# A nanobody against ribosome-binding factor A

The target was ribosome-binding factor A from an unclassified Candidatus Dependentiae bacterium, a member of a family that helps the small ribosomal subunit mature. Its site comprised a β-strand and the surrounding helices and loops.

Target sequence: MRSTVQDIKRRQKESLLYREISKLFLEVALDNPGFQSLFINKVVLSPDKGLCTVYFYSPKGIDFFKTQLEALKLFKPSLRKALSQTINSRRVPQIVFAFDSQLEKQEHIEQLLDQIKQEND

Starting nanobody: EVQLVESGGGLVQPGGSLRLSCAASGYTSDINIMGWYRQAPGKGREFVAAINSVGGTNYADSVKGRFTISRDNSKNTVYLQMNSLRAEDTAVYYCAAKDYYGSYYDYWGQGTQVTVSS

Backbone model:
Amino acid sequence: MRSTVQDIKRRQKESLLYREISKLFLEVALDNPGFQSLFINKVVLSPDKGLCTVYFYSPKGIDFFKTQLEALKLFKPSLRKALSQTINSRRVPQIVFAFDSQLEKQEHIEQLLDQIKQEND
Amino acid sequence: EVQLVESGGGLVQPGGSLRLSCAASGYTSDINIMGWYRQAPGKGREFVAAINSVGGTNYADSVKGRFTISRDNSKNTVYLQMNSLRAEDTAVYYCAAKDYYGSYYDYWGQGTQVTVSS
Repeated sequence: MRSTVQDIKRRQKESLLYREISKLFLEVALDNPGFQSLFINKVVLSPDKGLCTVYFYSPKGIDFFKTQLEALKLFKPSLRKALSQTINSRRVPQIVFAFDSQLEKQEHIEQLLDQIKQEND
Repeated sequence: EVQLVESGGGLVQPGGSLRLSCAASGYTSDINIMGWYRQAPGKGREFVAAINSVGGTNYADSVKGRFTISRDNSKNTVYLQMNSLRAEDTAVYYCAAKDYYGSYYDYWGQGTQVTVSS
């Protein structure tokens, strides 16, 4: 299927963006204690490569993530500038920050299933 | 695919320390997060700590300041240094891993027992 070549290139760019964004985030987190409780789980690039969604997780949940959004917005311009210097691309994608609710749902479901097993044993 | 093997569990007195190891083998190049979960008797599995491929870390509030997660990428191994251990830390500790294409921890170890008892 011909989509595999373009899919491979998009995933390679996602992997590069993931590594570079995570490095820059770690540096900024040194001066931002709230960021040290946030964790970048994945990066998703839109099919036209114009939008990059950065998914965060925190064991403190989505409400904690929301308290950090104003600080994350301040990080975005410096992130875009650093990416323009690092990646070999004509355009740096628009950056959106989001919470990874799927990973949170997995942890909750696993806790419930484990409790049910032990109660029935 | 990916196999995870934990080691380093054991019996320790309150206030003591243990260091857990988790060695990953197989197709590990796409693993972006490794972490530790634990399950105490009669309870569900709970998050302990995680580390990503660039060294970013995250901790449960109950262990922050006492436990340290670290990673040796050359050995595909993750460590959990557990200090100031308490009775409530008694559990089976599981290593988990996630690749960056997925939204879930798809790989789990068999677990290693940690018992904190005087």

All structures and binding effects described here were computed, not measured. Numbering is sequential along each chain.

At the start, the binder's CDR1 and CDR2 gathered around target Tyr18 and Phe39. CDR3 reached target Arg11, Asn41, Lys42 and Gln102, while the framework met the helix bearing target Glu107 and Asp114.

## CDR2 beside target Phe39

The first mutant carried T57K, replacing a CDR2 threonine that only grazed target Gln36 and Phe39. What this did to predicted binding, relative to the starting design, was essentially nothing, and it was not kept. The mutant could not be placed confidently on the target, so the lysine's contacts were unknown.

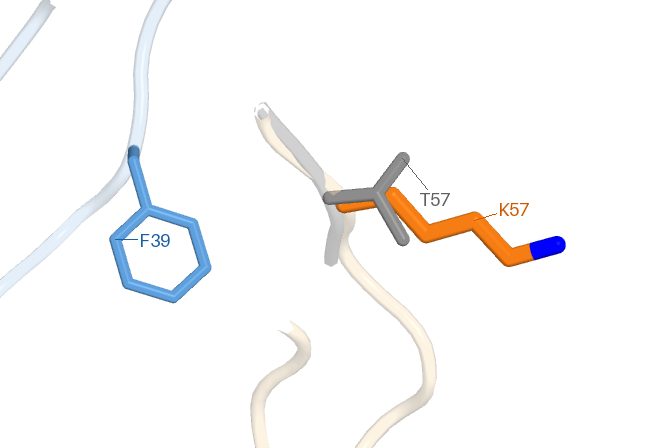
T57K beside target Phe39, with the old side chain gray, the new one orange and the target blue. Dashes in these pictures mark polar contacts in a single prediction; the text follows the consensus of the predictions, so the two can differ.

A50P replaced a CDR2 alanine that rested against target Phe39. When placed in the starting design, it shifted predicted binding very favorably, giving a new best design so far. Pro50 still lay against Phe39, binder Phe47 gained contact with target Tyr57, and binder Asn52 now touched and hydrogen-bonded to target Tyr18. The rigid, nonpolar proline ring may have suited the aromatic surface and settled its neighbors.

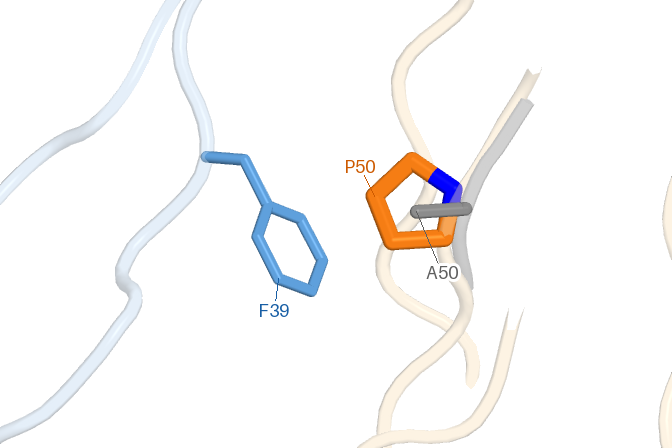
A50P with target Phe39.

## The loops around the target's Phe39–Lys42 strand

N32M and K98H came together. In CDR1, Asn32 had lain against target Tyr18, while Lys98 in CDR3 had touched target Asn41 and hydrogen-bonded to its backbone. Per the model, the pair probably lowered affinity greatly, and it was dropped. No reliable pose emerged. Histidine may have been too short to replace lysine's bond, but neither replacement was tested alone.

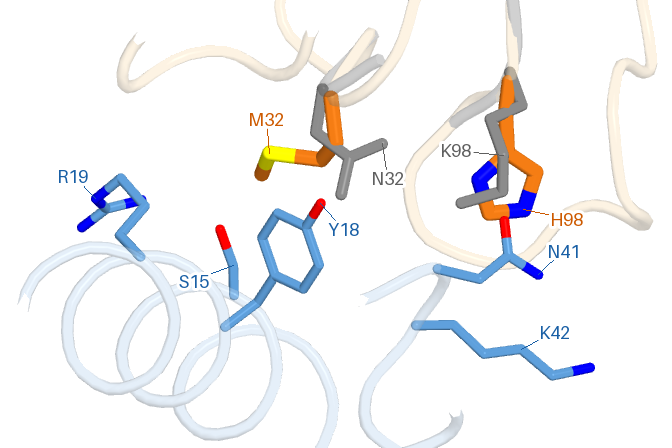
N32M and K98H with target Ser15, Tyr18, Arg19, Asn41 and Lys42.

The next mutant combined T57P with G102K in CDR3. Thr57 had brushed target Gln36 and Phe39, and Gly102 had brushed target Asn41 and Lys42. The effect on predicted binding, relative to the best design so far, was negligible, and neither was retained. Pro57 made no lasting contact, and Lys102 stayed peripheral. Binder Asn32 and Asn58 gained hydrogen bonds to the target backbone, perhaps offsetting losses that included binder Asn52's bond to target Tyr18.

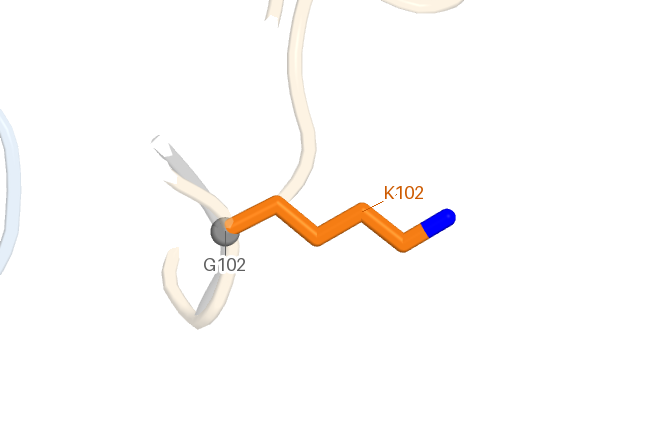
G102K, with no target residue close enough to draw.

Y59T replaced a CDR2 tyrosine that scarcely reached target Pro59. Placed in the best design so far, it shifted predicted binding unfavorably and was set aside. Thr59 had no stable contact, and the distant backbone hydrogen bond from binder Tyr105 to target Gln106 disappeared. The aromatic ring may have mattered mainly by supporting the nanobody's own structure.

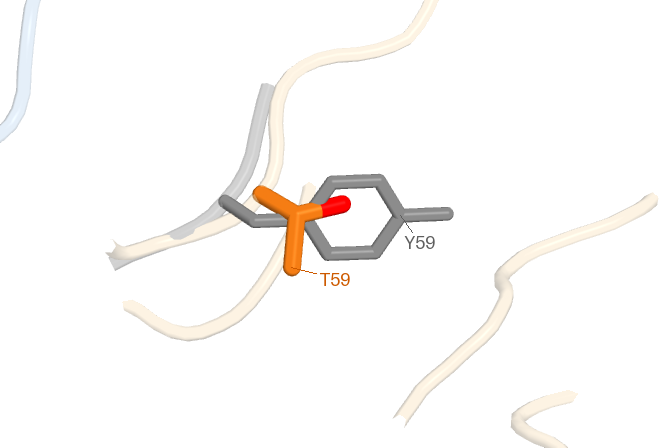
Y59T, with no target residue within drawing range.

G102L and S103M changed adjacent CDR3 residues. Gly102 had only skimmed target Asn41 and Lys42, whereas Ser103 had hydrogen-bonded to target Lys42, Asp100 and Gln102, and through its backbone to Asn41. According to the model, the pair probably weakened affinity sharply, and it was discarded. No trustworthy pose was found. Losing the serine hydroxyl was a plausible cause, though the leucine could have contributed.

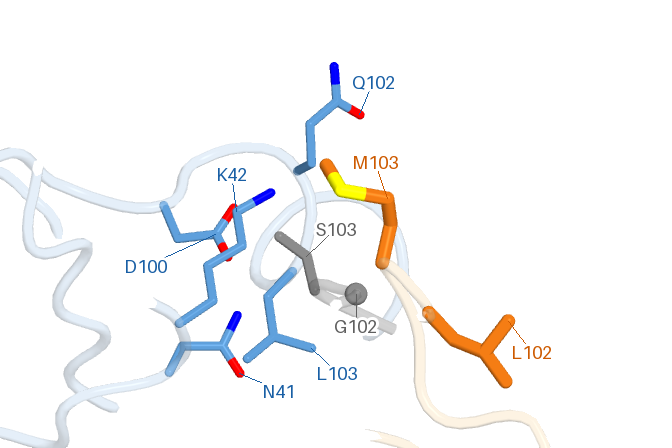
G102L and S103M with target Asn41, Lys42, Asp100, Gln102 and Leu103.

G56K and N58G altered CDR2, where Gly56 had lightly touched target Leu26 and Phe39, and Asn58 had leaned on Phe39. What this mutant did to predicted binding was reduce it severely, so the best design so far stood. Its placement was uncertain. Crowding at position 56 or lost packing at 58 might have been responsible.

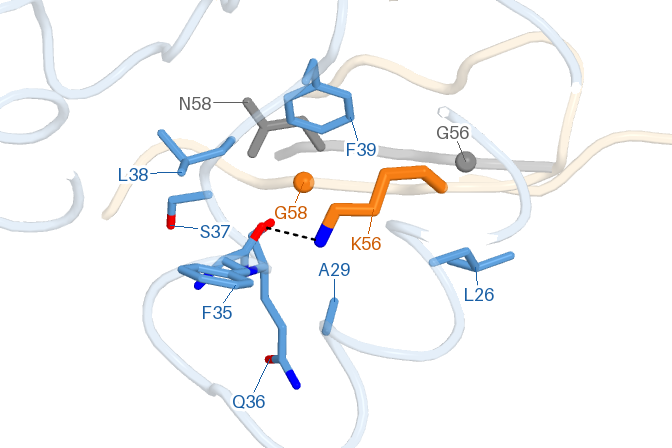
G56K and N58G with target residues including Leu26, Gln36, Ser37 and Phe39.

G102R replaced the CDR3 glycine at the fringe of target Asn41 and Lys42. Introduced into the best design so far, it moved predicted binding favorably and was carried forward with A50P. Arg102 itself still hardly touched those residues. Binder Asn32 regained a hydrogen bond to the backbone of target Asn41, but that bond had also appeared in the neutral mutant containing G102K, so the contacts did not fully explain the gain.

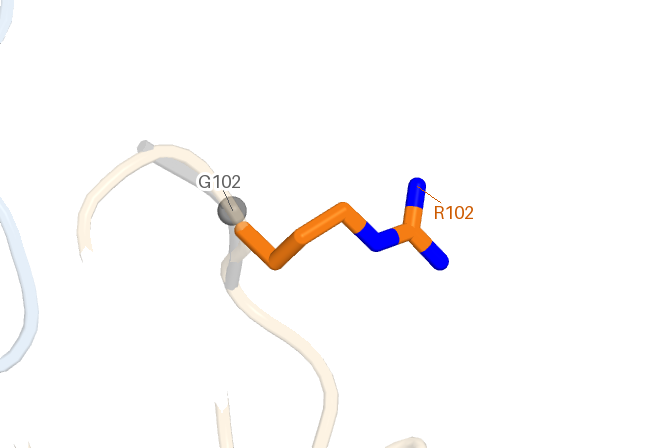
G102R, with no target residue near enough to show.

I51V shortened a CDR2 isoleucine in marginal contact with target Phe39. Per the model, it probably did not alter affinity, and Ile51 stayed. Valine made the same faint contact and, being another branched hydrophobic residue, likely filled the same structural role.

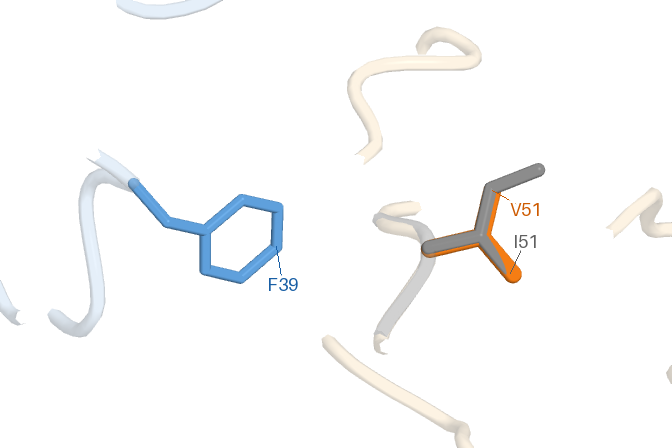
I51V near target Phe39.

T57E was paired with S103L. Thr57 had grazed target Phe39, while Ser103 had hydrogen-bonded to target Asn41, Lys42 and Asp100 and rested on Gln102. The effect on computed binding, relative to the best design so far, was a large reduction, and both were dropped. There was no dependable pose. Leucine could not have reproduced serine's side-chain hydrogen bonds, although its effect was not separated from the glutamate's.

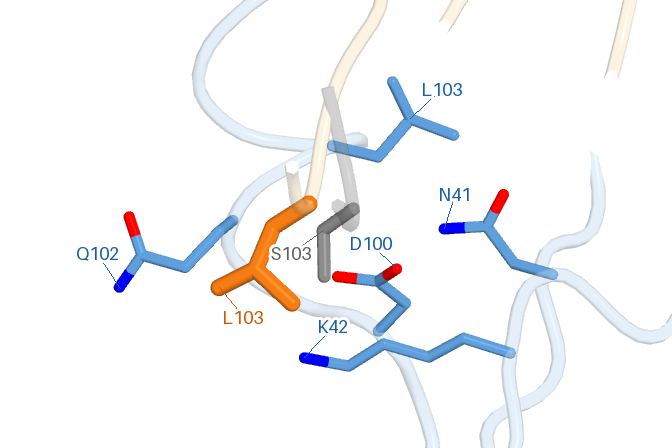
S103L with target Asn41, Lys42, Asp100, Gln102 and Leu103.

## CDR3 and the helix bearing target Arg11

N58Y and Y100F were tried together. Binder Asn58 had lain on target Phe39, and Tyr100 had contacted target Arg11 and Ser15, hydrogen-bonding to the Arg11 backbone. Placed in the best design so far, the pair left predicted binding where it was and was not adopted. Tyr58 met target Ser37 and Pro59, while Phe100 lay along target Arg11, Glu14 and Ser15 without the hydrogen bond. Binder Asp61 also lost its salt bridge to target Lys60. New packing may have balanced the lost polar contacts.

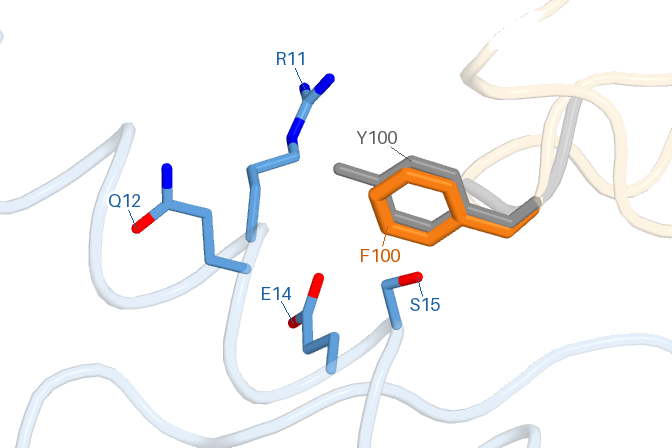
Y100F with target Arg11, Gln12, Glu14 and Ser15.

Y100T and Y101N replaced neighboring CDR3 tyrosines. The first had engaged target Arg11 and Ser15, and the second had only brushed target Arg11 and Lys42. By the model's estimate, the pair probably boosted affinity, and both joined the best design so far. Thr100 hydrogen-bonded to Arg11, touched target Tyr18 and formed a backbone-to-backbone hydrogen bond with target Val43, while Asn101 settled against Arg11. Binder Ile33 took over from Asn32 at Tyr18, both lost contact with target Asn41, and binder Asn58 and Lys64 gained hydrogen bonds. Smaller side chains may have let the loop approach the strand, though neither replacement could be credited alone.

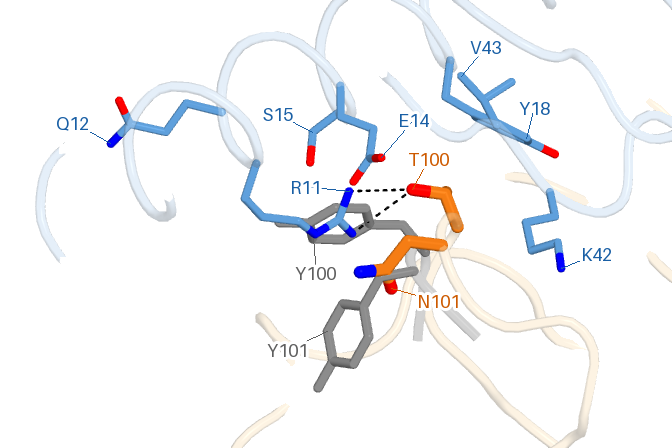
Y100T and Y101N with target residues including Arg11, Ser15, Tyr18 and Val43.

## Around target Asn41 and Phe39

S103Q lengthened the CDR3 residue that hydrogen-bonded to target Asn41, Lys42, Asp100 and Gln102. What it did to predicted binding, relative to the best design so far, was reduce it greatly, so serine stayed. Gln103 merely rested against target Gln102, and those bonds vanished, as did binder Tyr37's bond to target Glu107. Polarity alone seemed insufficient: the site probably needed a short hydroxyl side chain, consistent with the methionine and leucine mutants.

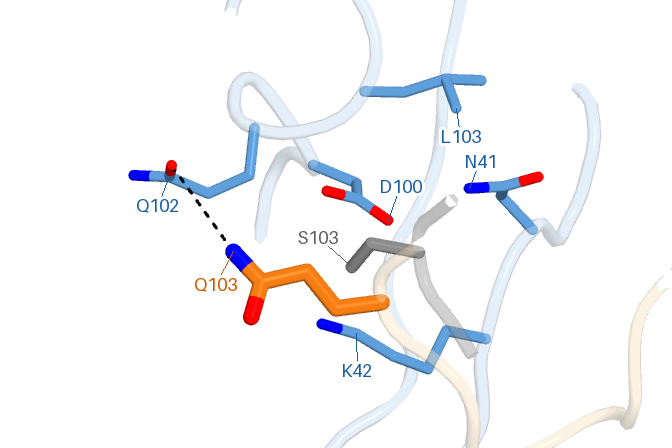
S103Q with target Asn41, Lys42, Asp100, Gln102 and Leu103.

I33F enlarged a CDR1 residue seated against target Tyr18 and Phe39. In the best design so far, it shifted modelled binding very unfavorably and was rejected. Phe33 kept those partners and also reached target Ile40 and Asn41, while binder Asn58 lost its bond to the backbone of target Tyr57. Despite its wider contact, the ring may have been too bulky for this space.

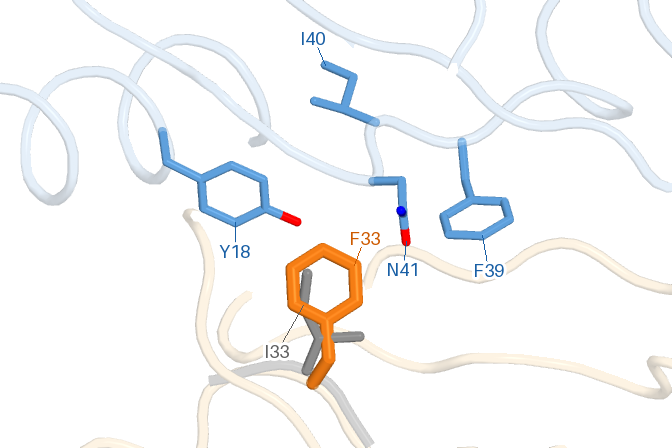
I33F with target Tyr18, Phe39, Ile40 and Asn41.

Y105D replaced a CDR3 tyrosine that by now only skimmed target Asn41. Per the model, it probably lowered affinity steeply, and it was not kept. No pose could be assigned with confidence, and the faint original contact did not explain the loss. The ring may have supported CDR3, or the new charge may have been unwelcome near the target's acidic helix.

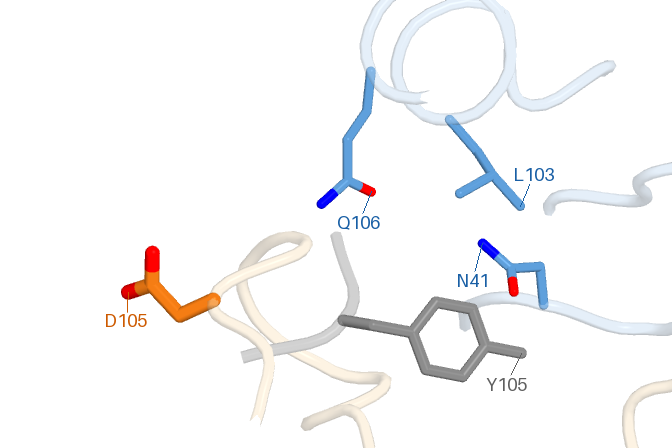
Y105D laid onto the earlier design's pose, with target Asn41, Leu103 and Gln106.

I51P replaced the CDR2 isoleucine at the edge of target Phe39. Its effect on predicted binding, relative to the best design so far, was a severe drop, and it was discarded. Pro51 made no steady contact and the pose moved, separating binder Ile33 from target Phe39 and binder Phe47 from target Pro59, and breaking binder Asn52's bond to target Tyr18. Unlike valine, proline lacks a backbone NH, so it probably disturbed the strand supporting CDR2.

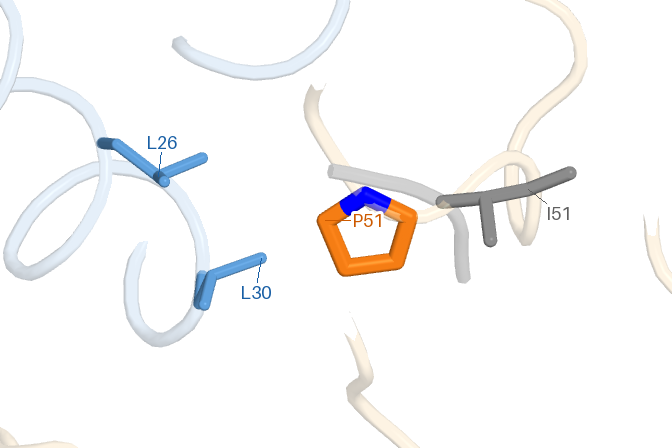
I51P with the old binder laid onto the new pose, showing target Leu26 and Leu30.

## The whole interface

The best design overall carried A50P, Y100T, Y101N and G102R. Its predicted binding was far better than that of the starting design, and its interface was modelled confidently.

Final sequence: EVQLVESGGGLVQPGGSLRLSCAASGYTSDINIMGWYRQAPGKGREFVAPINSVGGTNYADSVKGRFTISRDNSKNTVYLQMNSLRAEDTAVYYCAAKDTNRSYYDYWGQGTQVTVSS

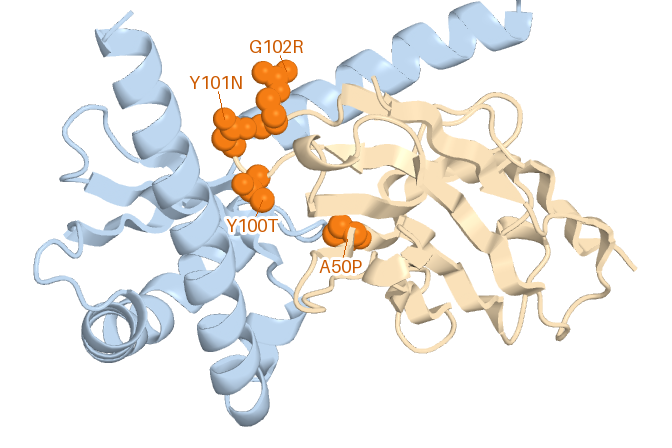
The final complex, with the target pale blue, the binder pale orange and the changed side chains as orange spheres.

The predictions favored compact nonpolar side chains, binder Ile33 and Pro50, against target Phe39, with binder Asn52 bonding to target Tyr18. In CDR3 they favored small polar residues: Ser103 among target Lys42, Asp100 and Gln102, and the Thr100–Asn101 pair beside target Arg11. Arginine was preferred to glycine at binder position 102, for unclear reasons. Binder Lys98 held target Asn41, while framework Tyr37, Arg45 and Asp61 complemented target Glu107, Asp114 and Lys60, though none of these was tested alone.

On the binder, the predictions argued against longer side chains at 103, a bulky ring at 33 and proline at 51. They also favored keeping Tyr59 and Tyr105, even though both lay at the margins of the interface.